# A nanobody against UPF0235 protein GXY82_08325

The site on this Methanomicrobiales protein mixes helix, strand and loop, with apolar side chains lying among threonines and charged residues. A binder faces the problem of covering apolar surface without stranding polar groups that water would otherwise satisfy.

Target sequence: MDVSVALSPHPDGVVIALEVSPNAKKDLFPDGVNPWRRTVGCTVTPSPVDGRANRAVLALVAEVLGAKKGEVELLTGATSSLKRVLVRRTTMMAVATALSHRTAGSHRP

Starting nanobody: QVQLVESGGGLVQAGGSLRLSCAASGFTISSNEMWWYRQAPGKEREWVAAIYSGTGSTWYADSVKGRFTISRDNAKNTVYLQMNSLKPEDTAVYYCNVRKPRGAFGYDQYWGQGTQVTVSA

Backbone model:
């Protein structure tokens, strides 16, 4: 599964390696996979000022995965486009499946 | 029925090595997250190593990096923990664990009964 390259297990859940694009016209997650960096794209509308983009990233990831807001937290990359987020109470298979349903549509007309 | 059976524990001198095995039945390890945890007397259970058996990707707790190696044999449905350069601080009951997805979100955990590792000074 293409998205699985960006996932790793954690004692409390799954870590997702993200490449974040702030200041966008719309939110989009997942937004492609970078196999070289082993990241999945995450596009959010807020600017990266005073943690606004970071909060939007956490909210969008939670919404797409059906997780509670408090179950997604930023582990690293607060000031970087390359971020690692923890999604609690889930597995690599569950996350990969959820994101693959969204990325599978990207190849259709 | 999901079952996990650990083996390979024992008494070993500091600096020595042991290899633990976790034989799984009732499911196929190849698509699951397999874990080793340990619990020393009077302490909380702590994770040691993990493997996503499908890709073979591995992760380790800082206290064991460079000394312990998790691996698997998907054909034998078995996960291993090679423990080198053992210290008395590694004395614990070692548990195998699987996280199995429950539907689209969430998971269930299953534990083995554990195997004792005792490292003498």
């Amino acid at each position: 599964m293409d998205v699985s390259v960006a996932l790793s297990p954690h004692p409390d859940g799954v870590v997702i390696a993200l490449e974040v694009s702030p200041n966008a016209k719309k939110d989009l997650f997942p937004d492609g996979v970078n196999p070289w960096r082993r990241t999945v794209g995450c596009t959010v509308t807020p600017s990266p000022v005073d943690g606004r983009a970071n909060r939007a990233v956490l909210a969008l990831v939670a919404e797409v995965l059906g997780a509670k807001k408090g179950e997604v937290e930023l582990l690293t990359g607060a000031t970087s486009s390359l971020k690692r987020v923890l999604v609690r109470r889930t597995t690599m298979m569950a996350v990969a499946t959820a994101l693959s349903h969204r990325t599978a549509g990207s190849h259709r007309p | 029925q999901v079952q996990l059976v650990e083996s390979g524990g024992g008494l070993v001198q500091a600096g020595g090595s042991l290899r633990l095995s976790c034989a799984a039945s009732g499911f196929t390890i190849s698509s699951n997250e397999m874990w080793w945890y340990r619990q020393a007397p009077g302490k909380e259970r702590e994770w040691v190593a993990a493997i996503y058996s499908g890709t073979g990707s591995t992760w380790y707790a800082d206290s064991v990096k460079g000394r312990f190696t998790i691996s698997r044999d998907n054909a034998k449905n078995t996960v291993y923990l090679q423990m080198n350069s053992l210290k008395p601080e590694d004395t614990a009951v070692y548990y195998c664990n699987v996280r199995k997805p429950r539907g689209a979100f969430g998971y269930d955990q299953y534990w083995g009964q554990g195997t004792q590792v005792t490292v003498s000074a």

All structures and outcomes here are computed, and none comes from an assay. Numbering is sequential along each chain, not by an antibody scheme. Mutations are always in the binder, and each trial is compared with the parent sequence, the best design so far.

## The CDR3 loop and W35

Trial 1 is F to Y at position 105, in CDR3, where the phenylalanine rests against the target's A67, V87 and T90. With this mutation applied, binding is presumably maintained. The tyrosine gives up V87, reaches R89, and hydrogen bonds to E71 and the R88 backbone. These bonds may only repay the cost of taking polar groups out of water. The parent sequence stays.

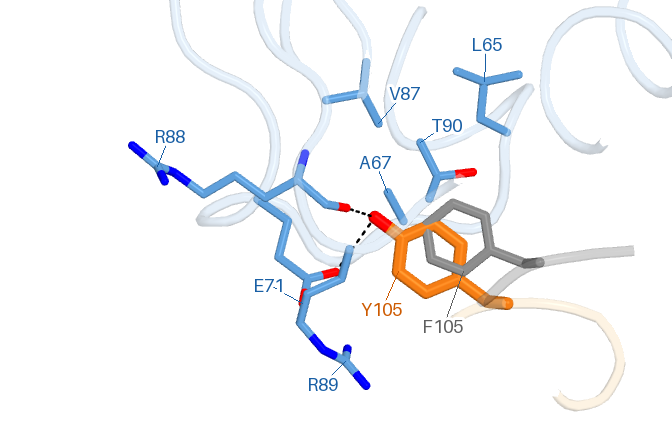
F to Y at position 105 near target A67, E71 and R88, with the old side chain gray, the new one orange and target residues blue. These views use one predicted model apiece and draw its polar contacts as dashes; the text counts only contacts that most of the models share.

Trial 2 combines G to A at position 103 with F to M at position 105. The glycine has no stable contact, and the phenylalanine lies against target A67, V87 and T90. Against the parent sequence, the pair likely wins on binding. A103 grazes the target's A94, while M105 keeps A67 and T90. Alanine may steady the loop and flexible methionine may fit more easily, but their shares cannot be separated. Both carry forward.

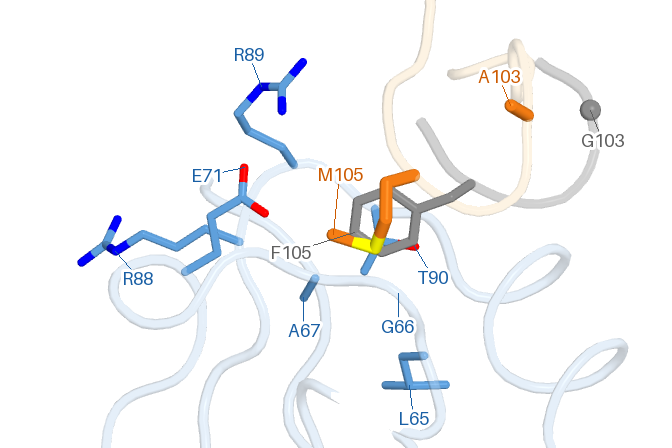
G to A at position 103 and F to M at position 105, with target L65, A67 and T90.

Trial 3 pairs W to I at position 35, in CDR1, with M to I at position 105. The tryptophan covers target P9, H10 and P11, and the methionine meets A67 and T90. When these are introduced, the modelled complex is weaker. I35 keeps only P9, and I105 merely brushes L65, R89 and T90. Nearby contacts reshuffle, with binder Y52 losing M92 and Y37 gaining P11. Either short, branched side chain may fill its space poorly, and neither is kept.

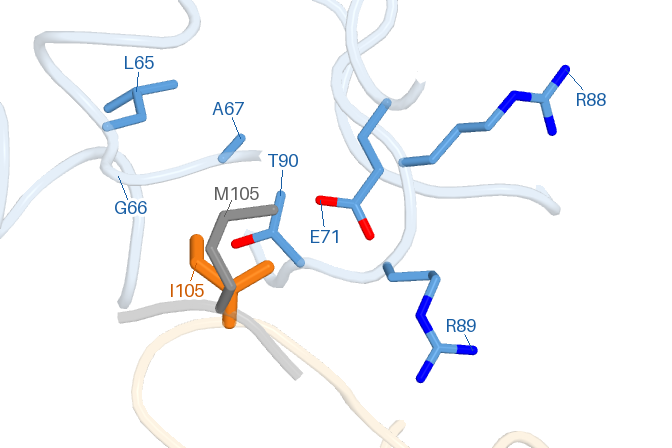
M to I at position 105, with target L65, A67, R89 and T90.

## P101 and the CDR1 and CDR2 contacts

Trial 4 is P to I at position 101, a CDR3 proline lying against target T91 and M93. This mutation is expected to weaken binding greatly. No reliable binding arrangement emerges, perhaps because the proline ring holds CDR3 in shape. Proline stays.

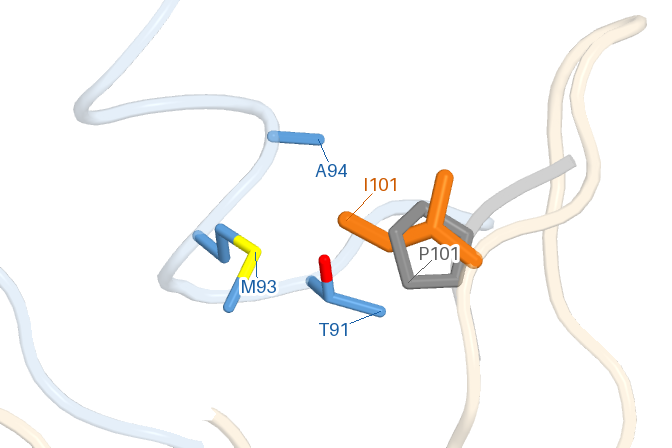
P to I at position 101, with target T91, M93 and A94.

Trial 5 is W to Y at position 59, in CDR2, where the indole touches target S8, P9 and M92. With tyrosine in place, binding is presumably much reduced. Y59 keeps P9 and M92 but loses S8, and binder M105 leaves A67. These modest changes do not explain so large a drop. The parent sequence stands.

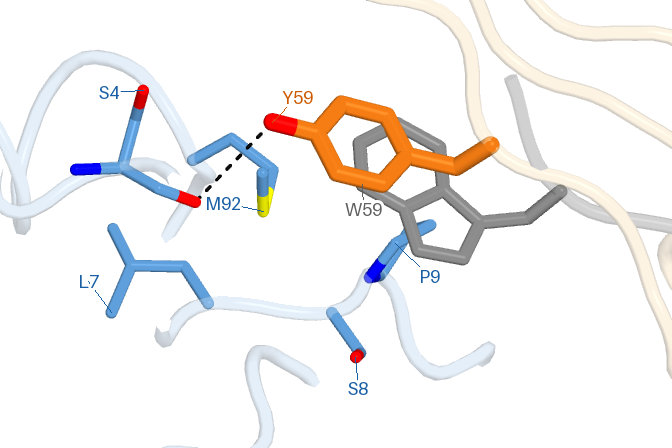
W to Y at position 59, with target S8, P9 and M92.

Trial 6 is P to L at position 101, again replacing the ring beside target T91 and M93. Against the parent sequence, leucine likely loses on binding by a wide margin, and it is dropped. Its placement is too uncertain to read contacts. Two apolar replacements now fare alike, suggesting that proline's backbone constraint or compact shape matters more than hydrophobicity.

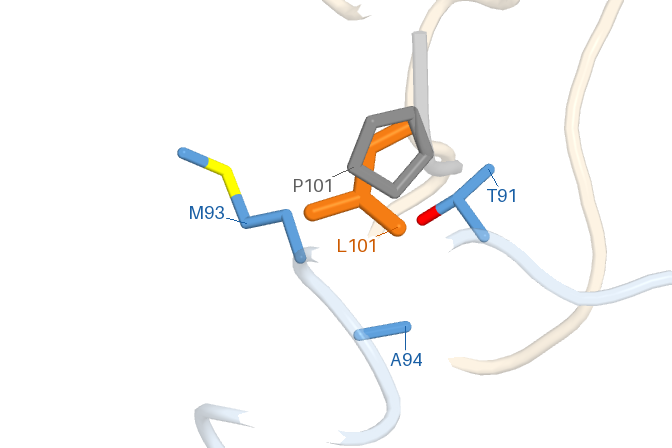
P to L at position 101, beside target T91, M93 and A94.

Trial 7 is E to Y at position 33, in CDR1. The glutamate lies against target T91 and M92 and hydrogen bonds to the M92 backbone. When tyrosine is introduced, the predicted complex is far weaker, with no dependable pose. A carboxylate is a good acceptor for a backbone NH, and a bulky phenol probably cannot reproduce that geometry. Glutamate stays.

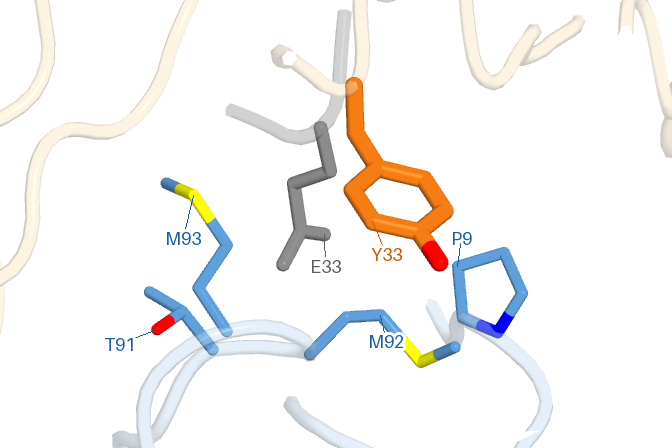
E to Y at position 33, with target P9, T91, M92 and M93.

## CDR3 beside the target's helices

Trial 8 is A to L at position 104, where the alanine's only contact is a backbone hydrogen bond to target T90. This mutation is expected to improve binding. Leucine keeps that bond and reaches L65, A94 and A98, while binder M105 gains V87. It probably buries an apolar patch between helices that a methyl group cannot reach. L104 joins the parent sequence.

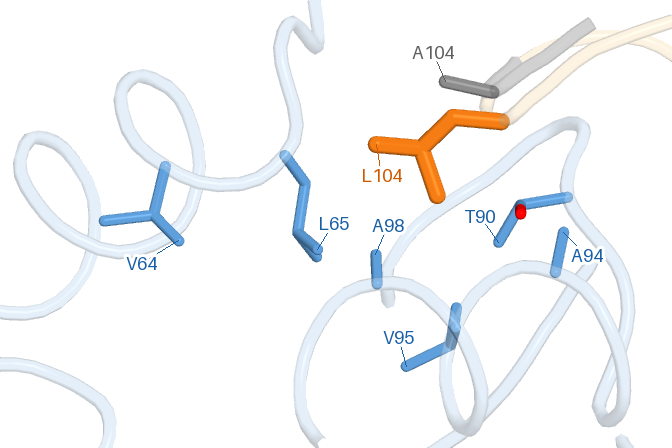
A to L at position 104, with target L65, T90, A94 and A98.

## Around the target's M92 and P11

Trial 9 combines E to N at position 33 with Y to W at position 52, in CDR2. Both old residues touch target M92, and the glutamate also meets T91 and bonds to the M92 backbone. With both applied, binding is presumably much reduced, and the binder finds no convincing position. Asparagine may be too short for the bond, or tryptophan may crowd M92. Neither is kept.

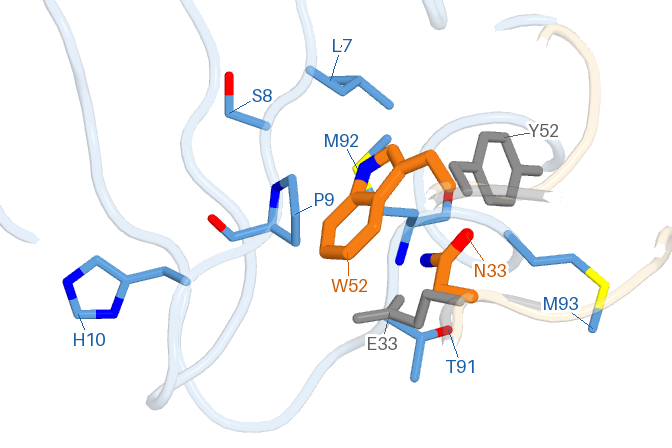
E to N at position 33 and Y to W at position 52, laid onto the earlier design's pose near target T91 and M92.

Trial 10 pairs E to G at position 33 with R to K at position 99, in CDR3. The glutamate holds target T91 and M92, while the arginine lies against P11 and hydrogen bonds to the backbone of H10 and P11. Against the parent sequence, the pair likely loses heavily on binding and is discarded. G33 makes no lasting contact, and K99 only skims T91. Both sets of backbone bonds vanish, and either loss could account for the drop.

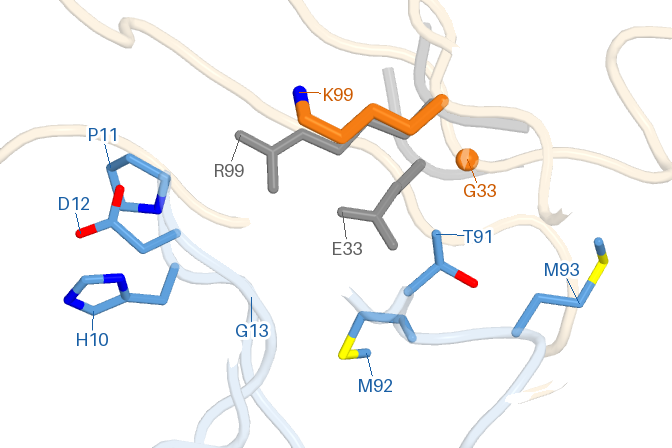
E to G at position 33 and R to K at position 99, with target H10, P11, T91 and M92.

Trial 11 is R to E at position 99, replacing the partner of the target's H10 and P11 backbone. When glutamate is introduced, the computed complex is far weaker, and its geometry is uncertain. Backbone carbonyls need hydrogen bond donors, which arginine offers and a carboxylate does not, a plausible cause. Arginine stays.

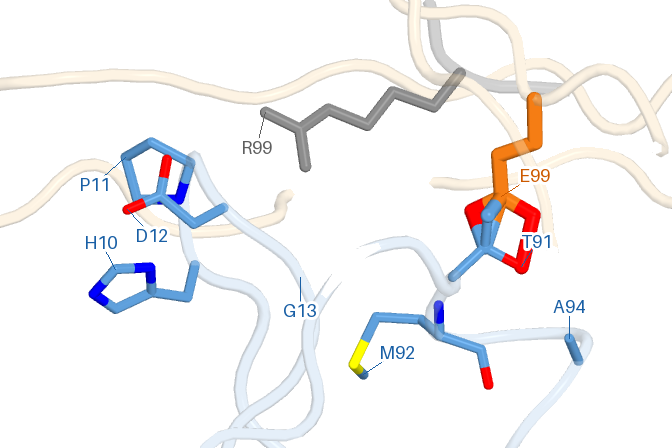
R to E at position 99, with target H10, P11 and D12.

## L104 and the charged positions

Trial 12 is L to F at position 104, where leucine meets target L65, A94 and A98 and its backbone bonds to T90. This mutation is expected to weaken binding. Phenylalanine keeps those contacts and extends to V87, T90 and V95, but binder M105 trades V87 and T90 for E71. The ring seems to displace its neighbour, so touching more of the target need not help. Leucine stays.

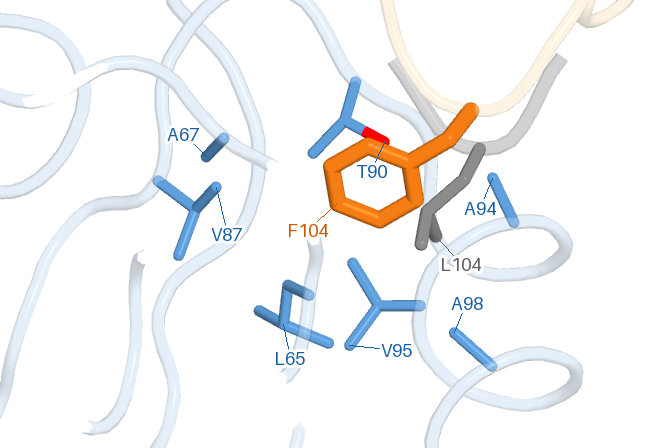
L to F at position 104, with target L65, V87, T90, A94, V95 and A98.

Trial 13 is R to P at position 99, removing the side chain that bonds to target H10 and P11. With proline applied, binding is presumably much reduced. The binder adopts a different pose, with P99 against T91. Proline donates no hydrogen bonds and may also bend CDR3. It is not kept.

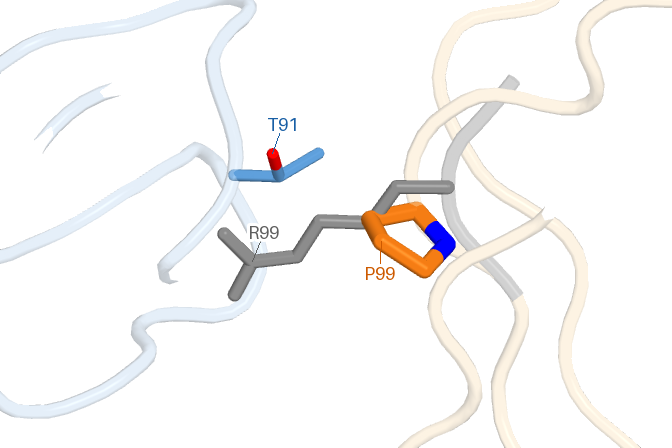
R to P at position 99 near target T91, with the old binder laid onto the new pose.

Trial 14 combines E to K at position 33 with L to F at position 104. The glutamate holds target T91 and M92, and the leucine covers L65, A94 and A98. Against the parent sequence, the pair likely loses badly on binding, and no trustworthy pose appears. F104 alone costs less, so lysine probably adds to the damage by putting a donor where an acceptor sat. Both are dropped.

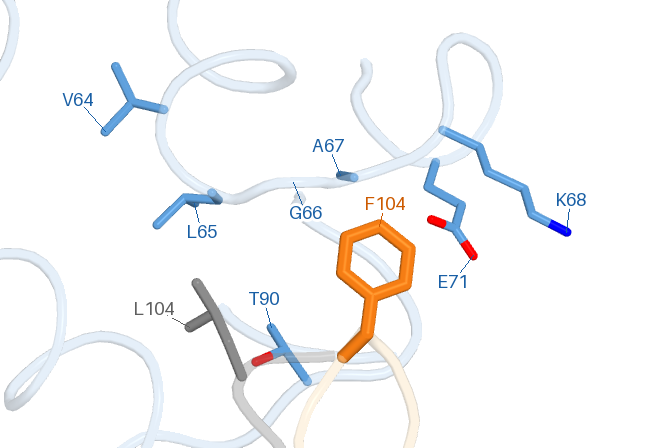
L to F at position 104, laid onto the earlier design's pose near target L65, A67 and T90.

Trial 15 is R to S at position 99, again replacing the link to target H10 and P11. When serine is introduced, the predicted complex is far weaker and cannot be placed with confidence. Serine can donate a hydrogen bond but is probably too short to reach, suggesting that length matters along with donor groups. The parent sequence stands.

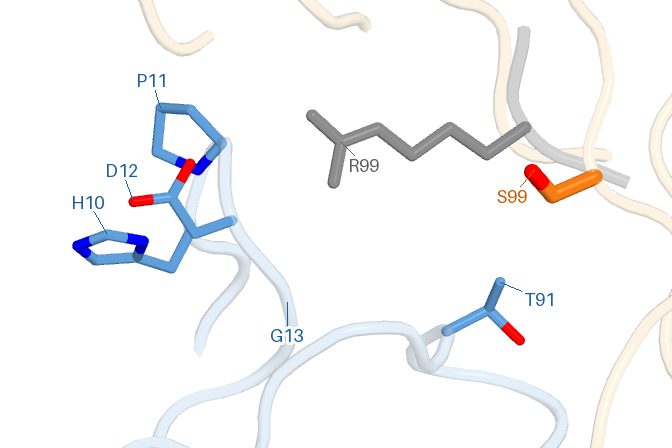
R to S at position 99, with target H10, P11 and G13.

## CDR2 along the target's S8 and P9

Trial 16 is W to V at position 59, where the tryptophan touches target S8, P9 and M92 and, in the current parent sequence, hydrogen bonds to S8. This mutation is expected to improve binding, and it is kept. Valine touches only P9, but binder A50 now meets P9 and T55 reaches S4. Meanwhile W35 leaves P9, P101 leaves T91, and R102 no longer sits near the like charge of target R89. A compact side chain may let CDR2 settle closer and ease that repulsion, which tyrosine, still a bulky ring, may not allow.

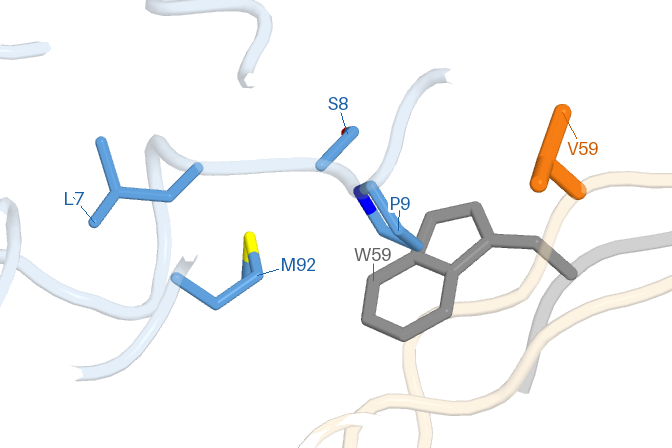
W to V at position 59, with target S8, P9 and M92.

## What the target wants

The best design carries V59, A103, L104 and M105. It is predicted to bind far better than the starting nanobody, with a confidently modelled interface.

Final sequence: QVQLVESGGGLVQAGGSLRLSCAASGFTISSNEMWWYRQAPGKEREWVAAIYSGTGSTVYADSVKGRFTISRDNAKNTVYLQMNSLKPEDTAVYYCNVRKPRALMGYDQYWGQGTQVTVSA

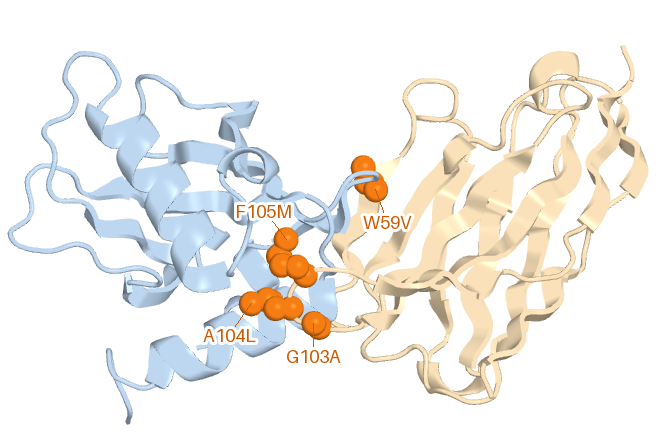
The whole final complex, with the target pale blue, the binder pale orange and side chains that differ from the start as orange spheres.

The predictions favor side chains that hydrogen bond to the target's backbone: binder E33 for M92, and the long donor R99 for H10 and P11. They also favor proline at 101, against target M93. Every variant altering one of these positions is predicted to bind far worse.

Around these anchors, moderate apolar side chains fare best. Leucine at 104 covers target L65, A94 and A98, and valine at 59 meets P9. Methionine at 105, supported only together with A103, lies against A67, R89 and T90. Binder W35 and W47 cover P11, Y52 meets M92, and G106 and Y107 hold the R89 to T91 loop, though none of these is tested alone.

The predictions argue against phenylalanine at 104, tyrosine at 59, and isoleucine at 35 and 105 together. They favor preserving the backbone bonds and choosing side chains that leave their neighbours room to fit.